# A minibinder against a tafazzin family protein

The target is a tafazzin family protein from Rhabditina.

Target sequence: MSLVTSVSKIMFIRGSNKLICHNKETFVKLLKNESQPLITVSNHRSNIDDPLMWCILKFREFWRYKDRHRYTLAAHNICFTKQFHTTMFSLGRCVPCVRGEGVYQKGMDFCVDMLNDNKWVHIFPEGKVCVAAEEPLRFKWGIGRLVMDAKTDPIILPVWCKRMEDVWPIHPPYYPKFGNTVEVYIGEPFSLSDLKKKISSKGLSTEQMRKIITDEVQTRMCQLGEKVNDLPKGSAQAILRKNPPIEY

Starting binder sequence: SVEKARRKLRHFRQLAAIQQEFMERQVDLAERSGKFSPAEIRSARSEVASFFDAYRRVTEPELNREIARAAQ

This is the structural model for those sequences.
């Protein structure tokens, strides 16, 4: 981890690219609380968002919280000839899941277990890199499972990363660019413990409860994207209009 | 504590197994595609096994040393 952190920080040193973090203190406070499971949820604009977005932490902070460092839930469909070796050599703390195989996979089970051990899990709930900001992707329901199945209710921290695609594009040519500014916005942490308690008393199926939780997280993420001027106003409503709310 | 150090080793083993199964599945999908020779598939399968064997050999001794230090 320290070597990856050091290499990642080179991308943001003098004259390369600039990294700005807004509300970092809130994130550091949550990392310090090792008795509380943490889920960070973010948009996904570049293949290098993880680990580069976490360069907002100083080297000392990485070292101090090394045992609490994130497990990143990642959905992969790999081109065997193009990505096999790169994927294998870069797995690290990546918890791989197969896109389209639902929320009951070994990787998801492992992430629930890590939350039950008061660890930090990171998720890109869109399930893939998406550079089209006008219509964000409907969230996969893995986040709903993580929140519902964790024994201790996790704190959920919305994080919004702007312009990482300017540093490492998802389209050819695939090489790093310089002279760009990336901004990481730490949103307001929230708990869904009250919502979980409320919906658990309503006779809903497990799948319905996961949808309700996922919709709430998506609303909070869209609000952050709108607040930082990276999503159009009304983005949450547009997505949820196509996926009508469950009455409870 | 000794219990915390032992959990780190267990979690490492669990995650490494998940990662290895994922990579083995990618080889299986490649084999079923019919686009690769049996020799290419055998080589890829061997690479996965060798990588994760080396990964465990580098990592588990350090985690076991942490357990031993915590037990003192």
């Amino acid at each position: 981890m320290s070597l990856v952190t050091s290499v990642s920080k080179i991308m943001f040193i003098r004259g390369s690219n600039k990294l700005i973090c807004h509300n970092k203190e809130t994130f550091v406070k949550l990392l310090k609380n090792e008795s509380q499971p943490l889920i960070t949820v973010s948009n996904h604009r570049s293949n290098i968002d993880d680990p580069l977005m976490w360069c907002i932490l100083k080297f000392r902070e990485f070292w101090r919280y090394k045992d609490r460092h994130r497990y990143t839930l990642a959905a992969h469909n790999i081109c065997f000839t193009k990505q096999f070796h790169t994927t294998m050599f870069s797995l690290g703390r990546c918890v791989p899941c197969v896109r389209g195989e639902g929320v009951y996979q070994k990787g998801m089970d492992f992430c629930v277990d890590m939350l039950n051990d008061n660890k930090w899990v990171h998720i890109f709930p869109e399930g893939k890199v998406c550079v089209a900001a006008e219509e964000p992707l409907r969230f996969k329901w893995g986040i709903g499972r993580l929140v519902m199945d964790a024994k201790t209710d996790p704190i959920i921290l919305p994080v919004w990363c702007k312009r990482m695609e300017d540093v490492w594009p998802i389209h050819p040519p695939y090489y790093p660019k310089f002279g760009n500014t990336v901004e990481v916005y730490i949103g307001e942490p929230f708990s869904l413990s009250d919502l979980k308690k409320k919906i658990s008393s309503k006779g809903l199926s497990t799948e319905q409860m996961r949808k309700i939780i996922t919709d709430e997280v998506q609303t909070r993420m869209c609000q952050l994207g709108e607040k930082v001027n990276d999503l159009p106003k009304g983005s949450a409503q547009a997505i949820l209009r196509k996926n009508p709310p469950i009455e409870y | 504590s000794v219990e915390k150090a032992r959990r780190k080793l267990r979690h490492f083993r669990q995650l490494a197994a998940i990662q290895q199964e994922f990579m083995e599945r990618q080889v299986d999908l490649a084999e079923r595609s019919g686009k690769f020779s049996p020799a290419e598939i055998r080589s890829a399968r061997s690479e996965v096994a060798s990588f994760f064997d080396a990964y465990r050999r580098v990592t588990e001794p350090e985690l076991n040393r942490e357990i031993a230090r915590a037990a003192q």

All structures and binding effects described here are computed predictions, not experimental measurements.

## Around the target's Gly92 and Pro96

The first step is Y55R, in the binder's second helix. For this variant, the predicted strength of binding grows. Both tyrosine and arginine only graze the target's Gly92, so the contacts do not explain the gain. Y55R is kept in the baseline, the best design so far, against which the next step is compared.

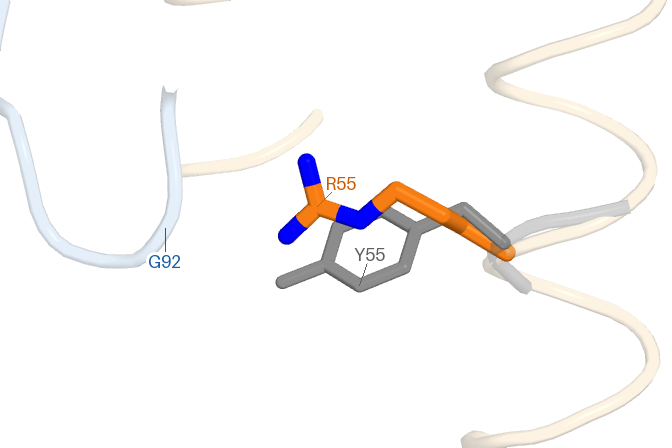
Y55R beside the target's Gly92, with the old side chain in gray, the new one in orange and the target in blue. Only one of the repeated predictions is pictured each time, with dashes for its possible hydrogen bonds; a bond that most other predictions lack is treated as absent in the text.

Given L15V and E21K, both in the first helix, modelled binding drops sharply. The binder's Leu15 rests against the target's Tyr71, Arg93, Val95 and Phe110, while the shorter valine reaches only Tyr71 and Phe110. Reversing the charge at position 21 also removes a salt bridge to the target's Lys106. Either loss could be responsible, and neither swap is kept.

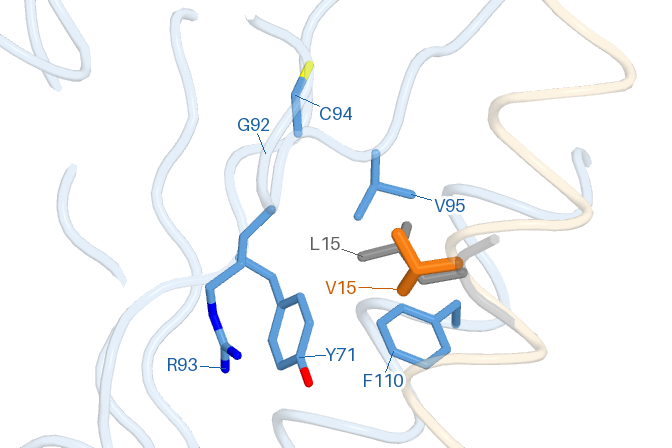
L15V among the target's Tyr71, Arg93, Val95 and Phe110.

Modelling F22L suggests roughly unchanged binding. Leucine meets the target's His76 and Pro96 as phenylalanine does, while nearby contacts reshuffle. A fairly large aliphatic side chain can apparently stand in for the ring here. The baseline retains Phe22.

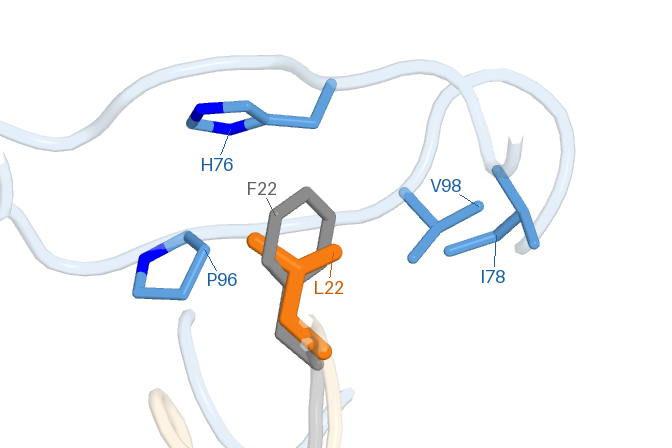
F22L near the target's His76, Ile78, Pro96 and Val98.

## The target's Phe110 helix and nearby strands

For the variant with R7N and L15E, the predicted strength of binding shrinks greatly. No reliable bound arrangement emerges, so only the old contacts can guide us. Asparagine cannot reproduce the salt bridge from the binder's Arg7 to the target's Asp117, and Glu15 would bring a charge into the largely nonpolar site that leucine fills. Both swaps are discarded.

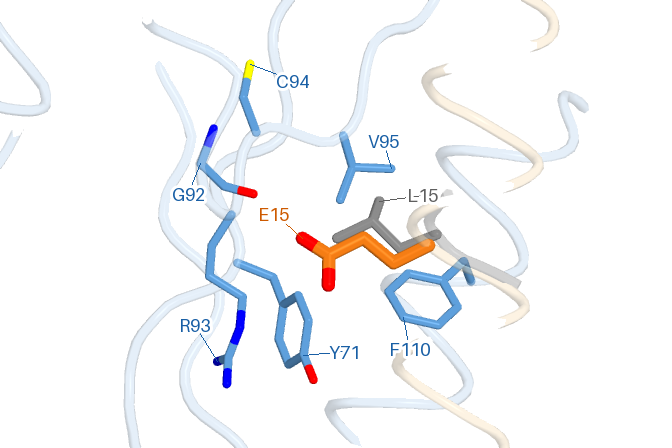
L15E with the target's Tyr71, Arg93, Val95 and Phe110.

With K4H and F22V, computed binding drops. His4, like the lysine it replaces, only brushes the target's Asp67, and it also grazes Lys119. Val22 keeps the target's Pro96 and picks up Val98 but loses His76. Valine may be too short to span this patch, although the pairing leaves the cause open. The baseline stands.

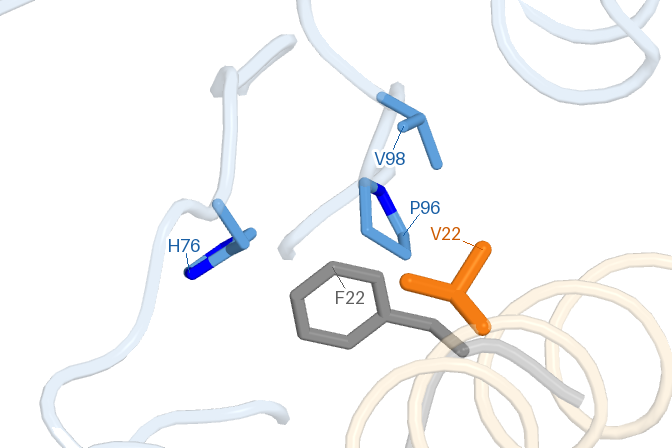
F22V beside the target's His76, Pro96 and Val98.

Evaluating H11F with E47L suggests about the same predicted binding. The binder's Phe11 covers the target's Phe110, Met114 and Asp117, as histidine does. In the second helix, Leu47 gives up glutamate's hydrogen bond to the target's His85 for nonpolar contact with Met88. The swaps may be individually neutral or may cancel, and neither is carried forward.

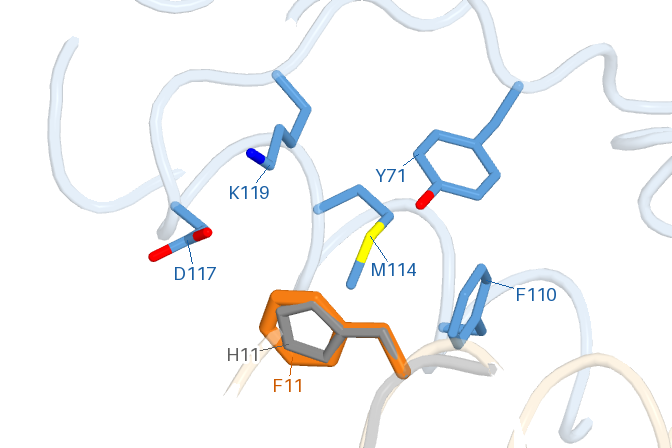
H11F facing the target's Phe110, Met114 and Asp117.

## Along the binder's first helix

For the Q14Y and M23F variant, the expected strength of binding grows. The binder's Tyr14 preserves glutamine's contact with the target's Phe110 and extends to Asp113, forming a hydrogen bond. Phe23 retains methionine's partners on the target, Phe84, Met88 and Leu91, and adds Ile78 and Thr87. A hydroxyl suits a carboxylate and a broad ring suits a hydrophobic surface, so either swap could contribute. Elsewhere, the binder's Lys4 gains a salt bridge to the target's Glu34. Both swaps join the baseline.

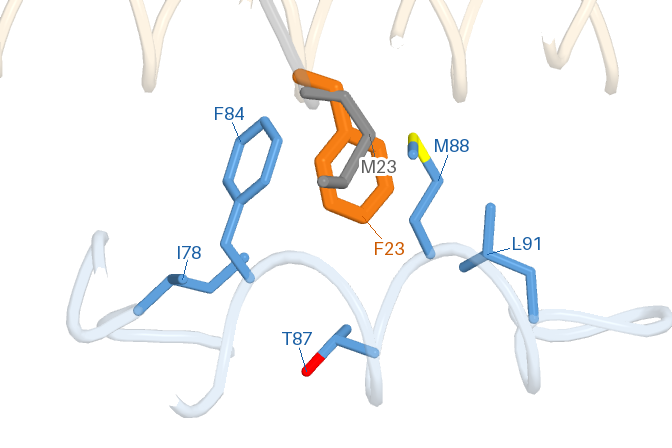
M23F among the target's Ile78, Phe84, Thr87, Met88 and Leu91.

Given K4A and F22L, predicted binding drops steeply. Alanine removes the salt bridges from the binder's Lys4 to the target's Glu34 and Asp67. Leu22 holds the target's His76, Ile78 and Pro96 but loses Val98. Since F22L alone was about neutral, suspicion falls on K4A, though that earlier step used a different baseline. Neither swap is kept.

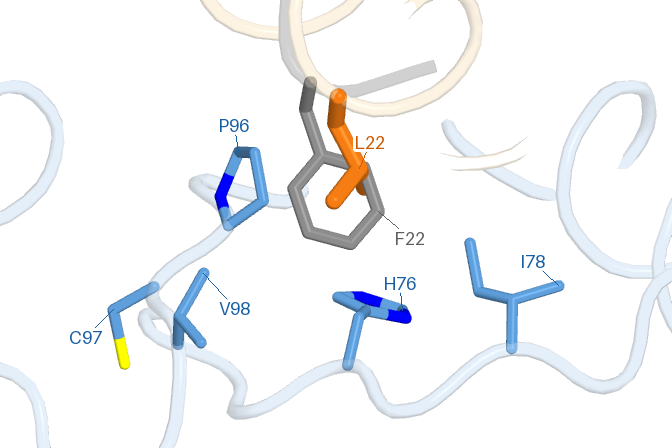
F22L with the target's His76, Ile78, Pro96 and Val98.

Modelling L15W with R25K suggests much poorer binding. The binder cannot be placed on the target with confidence. Tryptophan is plausibly too bulky for leucine's site between the target's Tyr71 and Phe110. Lysine keeps the charge of the binder's Arg25 but might not preserve its salt bridge to the target's Glu101. The baseline is unchanged.

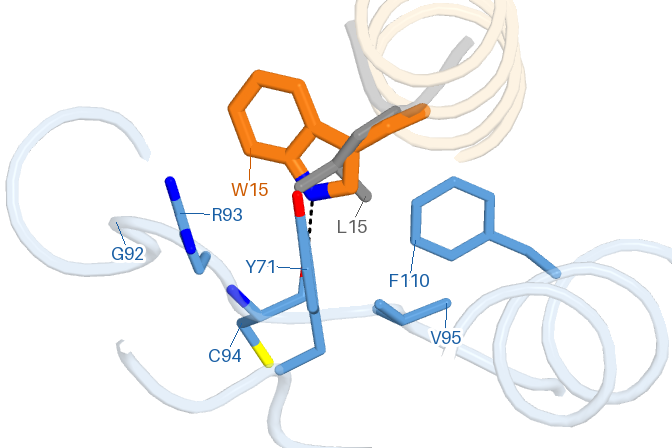
L15W amid the target's Tyr71, Arg93, Val95 and Phe110.

## The target's loops at Ile78 and Leu91

For the variant combining L29A and A44M, the computed strength of binding grows. The binder's Leu29 has no lasting contact with the target, whereas the smaller alanine settles against its Ile78 and Cys79. In the second helix, Met44 touches the target's Phe80, as alanine does. The binder's Gln26 also gains a hydrogen bond to the backbone of the target's Cys79. Less bulk at position 29 may let helix and loop fit more closely, but neither swap is tested alone. Both enter the baseline.

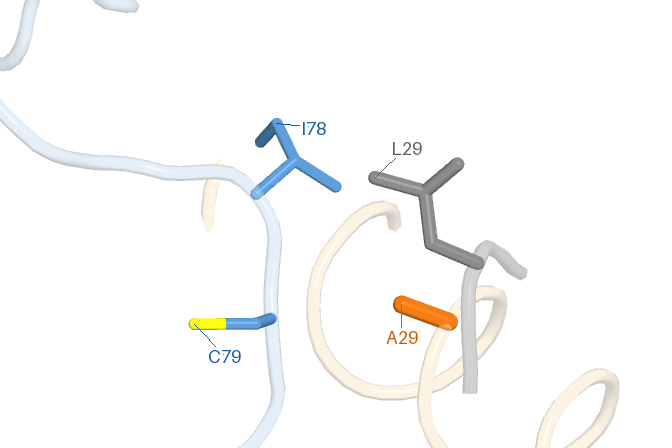
L29A next to the target's Ile78 and Cys79.

With F52G, modelled binding drops. Glycine has no side chain to replace the ring that leans on the target's Leu91, and the binder's Gln19 and Arg55 lose their hydrogen bonds to the backbone of the target's Gly92. The ring probably supports this region, and glycine may also loosen the second helix. Phe52 stays.

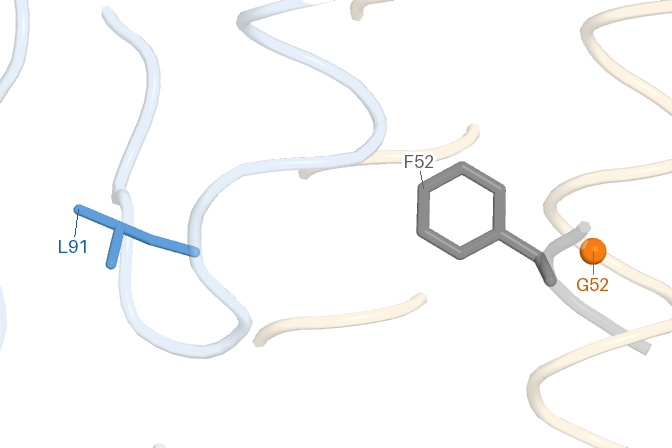
F52G beside the target's Leu91.

The prediction for A16Q with Q20H suggests essentially unchanged binding. Neither of these first-helix positions engages the target consistently, before or after, which probably explains the tolerance. The swaps are not adopted.

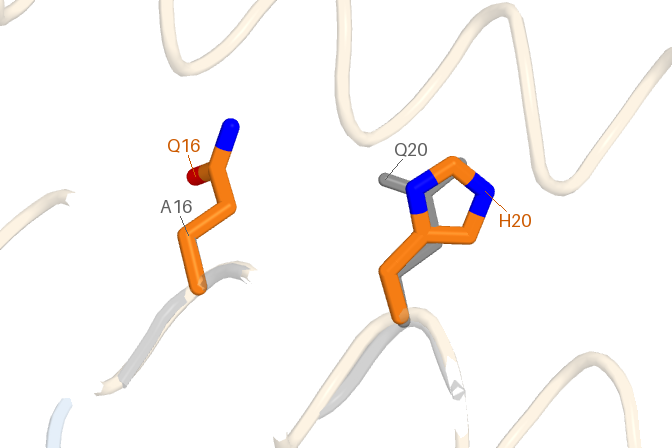
A16Q and Q20H on the binder, with no target residue near enough to draw.

For the Q26L variant, the predicted strength of binding persists. The binder's Gln26 hydrogen-bonds to the backbone of the target's Asn77 and Cys79 and lies against Phe84. Leucine forfeits those bonds but keeps Phe84 and adds Ile78, while the binder's Tyr14 loses hold of the target's Asp113. Nonpolar packing may offset the missing polar contacts. The baseline keeps Gln26.

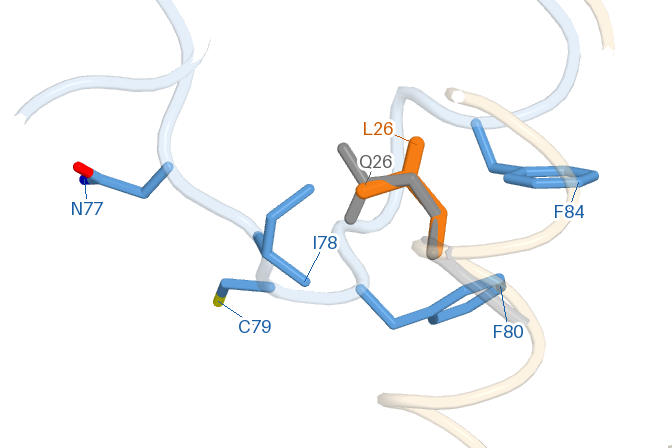
Q26L near the target's Asn77, Ile78, Cys79 and Phe84.

## From the target's Lys106 across to Phe84

Given Y14F and E21F, expected binding drops sharply. The binder's Phe14 stays on the target's Phe110 but lacks the hydroxyl that bonds to Asp113. Phe21 lies against the target's Glu101 and Val103 and cannot form glutamate's salt bridge to Lys106. The previous step lost the Asp113 bond at little net cost, which points tentatively to position 21. Both swaps are set aside.

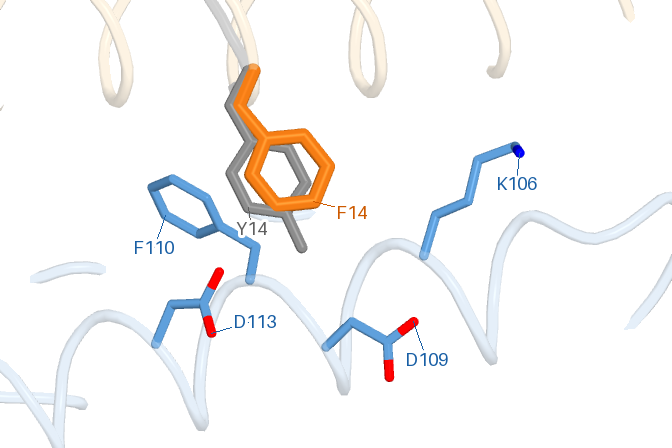
Y14F with the target's Lys106, Asp109, Phe110 and Asp113.

Modelling Q19M with F22Y suggests far poorer binding. The binder's Met19 still touches the target's Leu91 and Pro96, but cannot make glutamine's hydrogen bonds to the backbone of Gly92 and Cys94. Tyr22 keeps the target's Ile78 and Pro96, adds Val98 and bonds to the backbone of His76. Leaving backbone groups without their amide partner is a likely cost, although the tyrosine could also disturb the fit. The baseline stands.

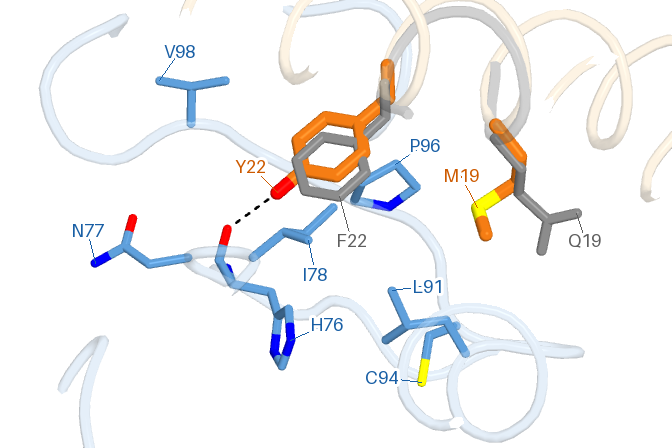
F22Y and Q19M among the target's His76, Ile78, Leu91, Cys94 and Pro96.

For the V27M variant, the computed strength of binding shrinks. The binder's Val27 sits against the target's Phe84, while the longer methionine meets Phe80 instead, and contacts shift along the first helix. A compact side chain seems to fit this spot better, and Val27 is retained.

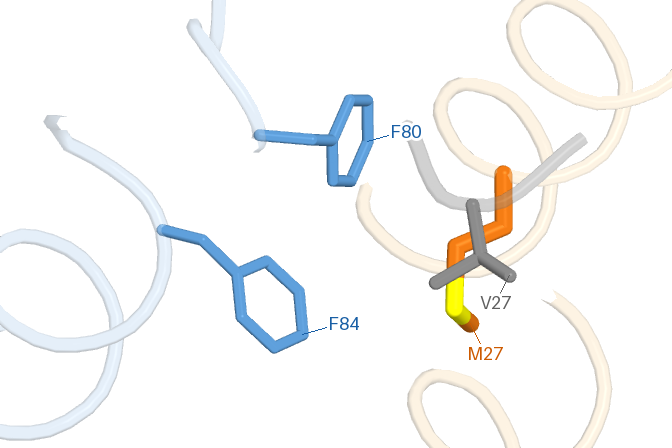
V27M beside the target's Phe80 and Phe84.

With A29R, predicted binding drops. Alanine's packing against the target's Ile78 and Cys79 gives way to a glancing contact with Asn77, and the binder's Arg25 and Gln26 lose contacts nearby. Neither leucine nor arginine settles onto this loop, which supports the inference that position 29 should be small. Ala29 stays.

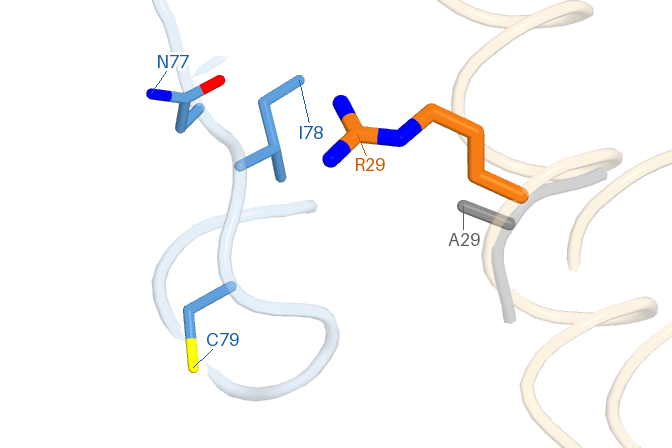
A29R next to the target's Asn77, Ile78 and Cys79.

Evaluating E21I with F23Y suggests much poorer predicted binding. The modelled complex is too uncertain to supply new contacts. Isoleucine cannot form a salt bridge with the target's Lys106, and Tyr23 would carry a hydroxyl into the mostly nonpolar patch around the target's Phe84, Met88 and Leu91. Either could be costly, and neither is kept.

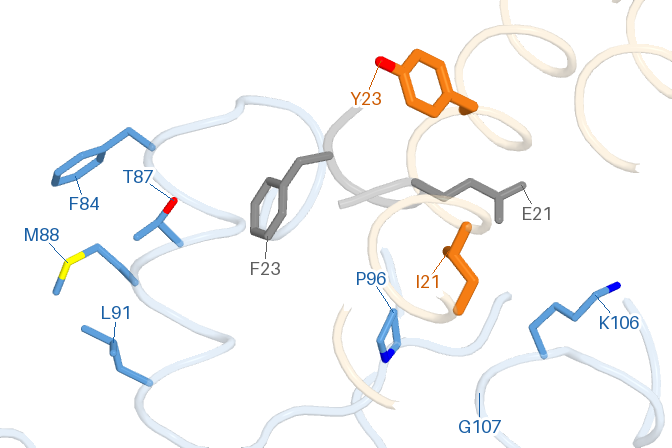
E21I and F23Y with the target's Phe84, Thr87, Met88, Leu91 and Lys106.

## The interface as a whole

The best design carries Q14Y, M23F, L29A, A44M and Y55R. It is predicted to bind far better than the starting design, with a confidently modelled interface.

Final binder sequence: SVEKARRKLRHFRYLAAIQQEFFERQVDAAERSGKFSPAEIRSMRSEVASFFDARRRVTEPELNREIARAAQ

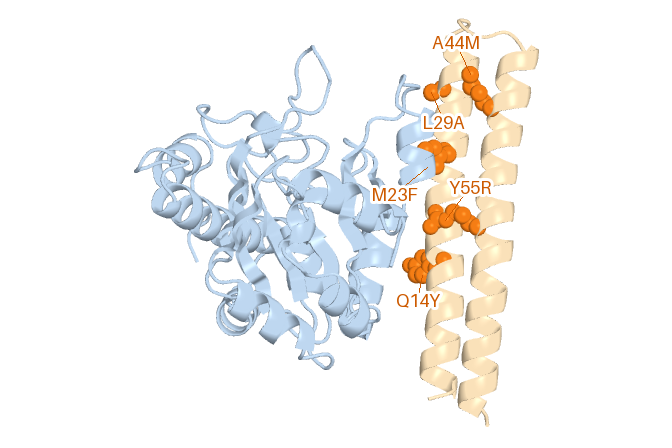
The whole final complex, with the target in pale blue, the binder in pale orange and side chains that differ from the start as orange spheres.

The predictions favor a first helix that lays a hydrophobic stripe across the target. The binder's Leu15 and Ile18 meet the surface around the target's Phe110, Phe22 covers its Pro96, and Phe23 and a compact Val27 meet its Phe84. Position 22 can accept leucine in at least one background, and alanine suits position 29, against the target's Ile78 loop. From the second helix, Met44, Val48, Phe51 and Phe52 extend the nonpolar contact, and arginine is preferred to tyrosine at position 55.

The favored polar groups are an amide at binder position 19 for the target's backbone at Gly92 and Cys94, and an acid at position 21 for its Lys106. The binder's Tyr14 bonds to the target's Asp113, while Arg7, Lys8 and Arg25 pair with the target's Asp117, Asp67 and Glu101, respectively. The binder's Lys4 may be worth keeping, although it is not among the final design's steady contacts. Positions 11, 16, 20, 26 and 47 tolerate the swaps tried.

The predictions disfavor methionine at binder position 27, arginine at 29 and glycine at 52. They also argue against replacing Leu15, Gln19 or Glu21: every variant that does so is predicted to bind far worse, though each carries a second swap that may share the blame.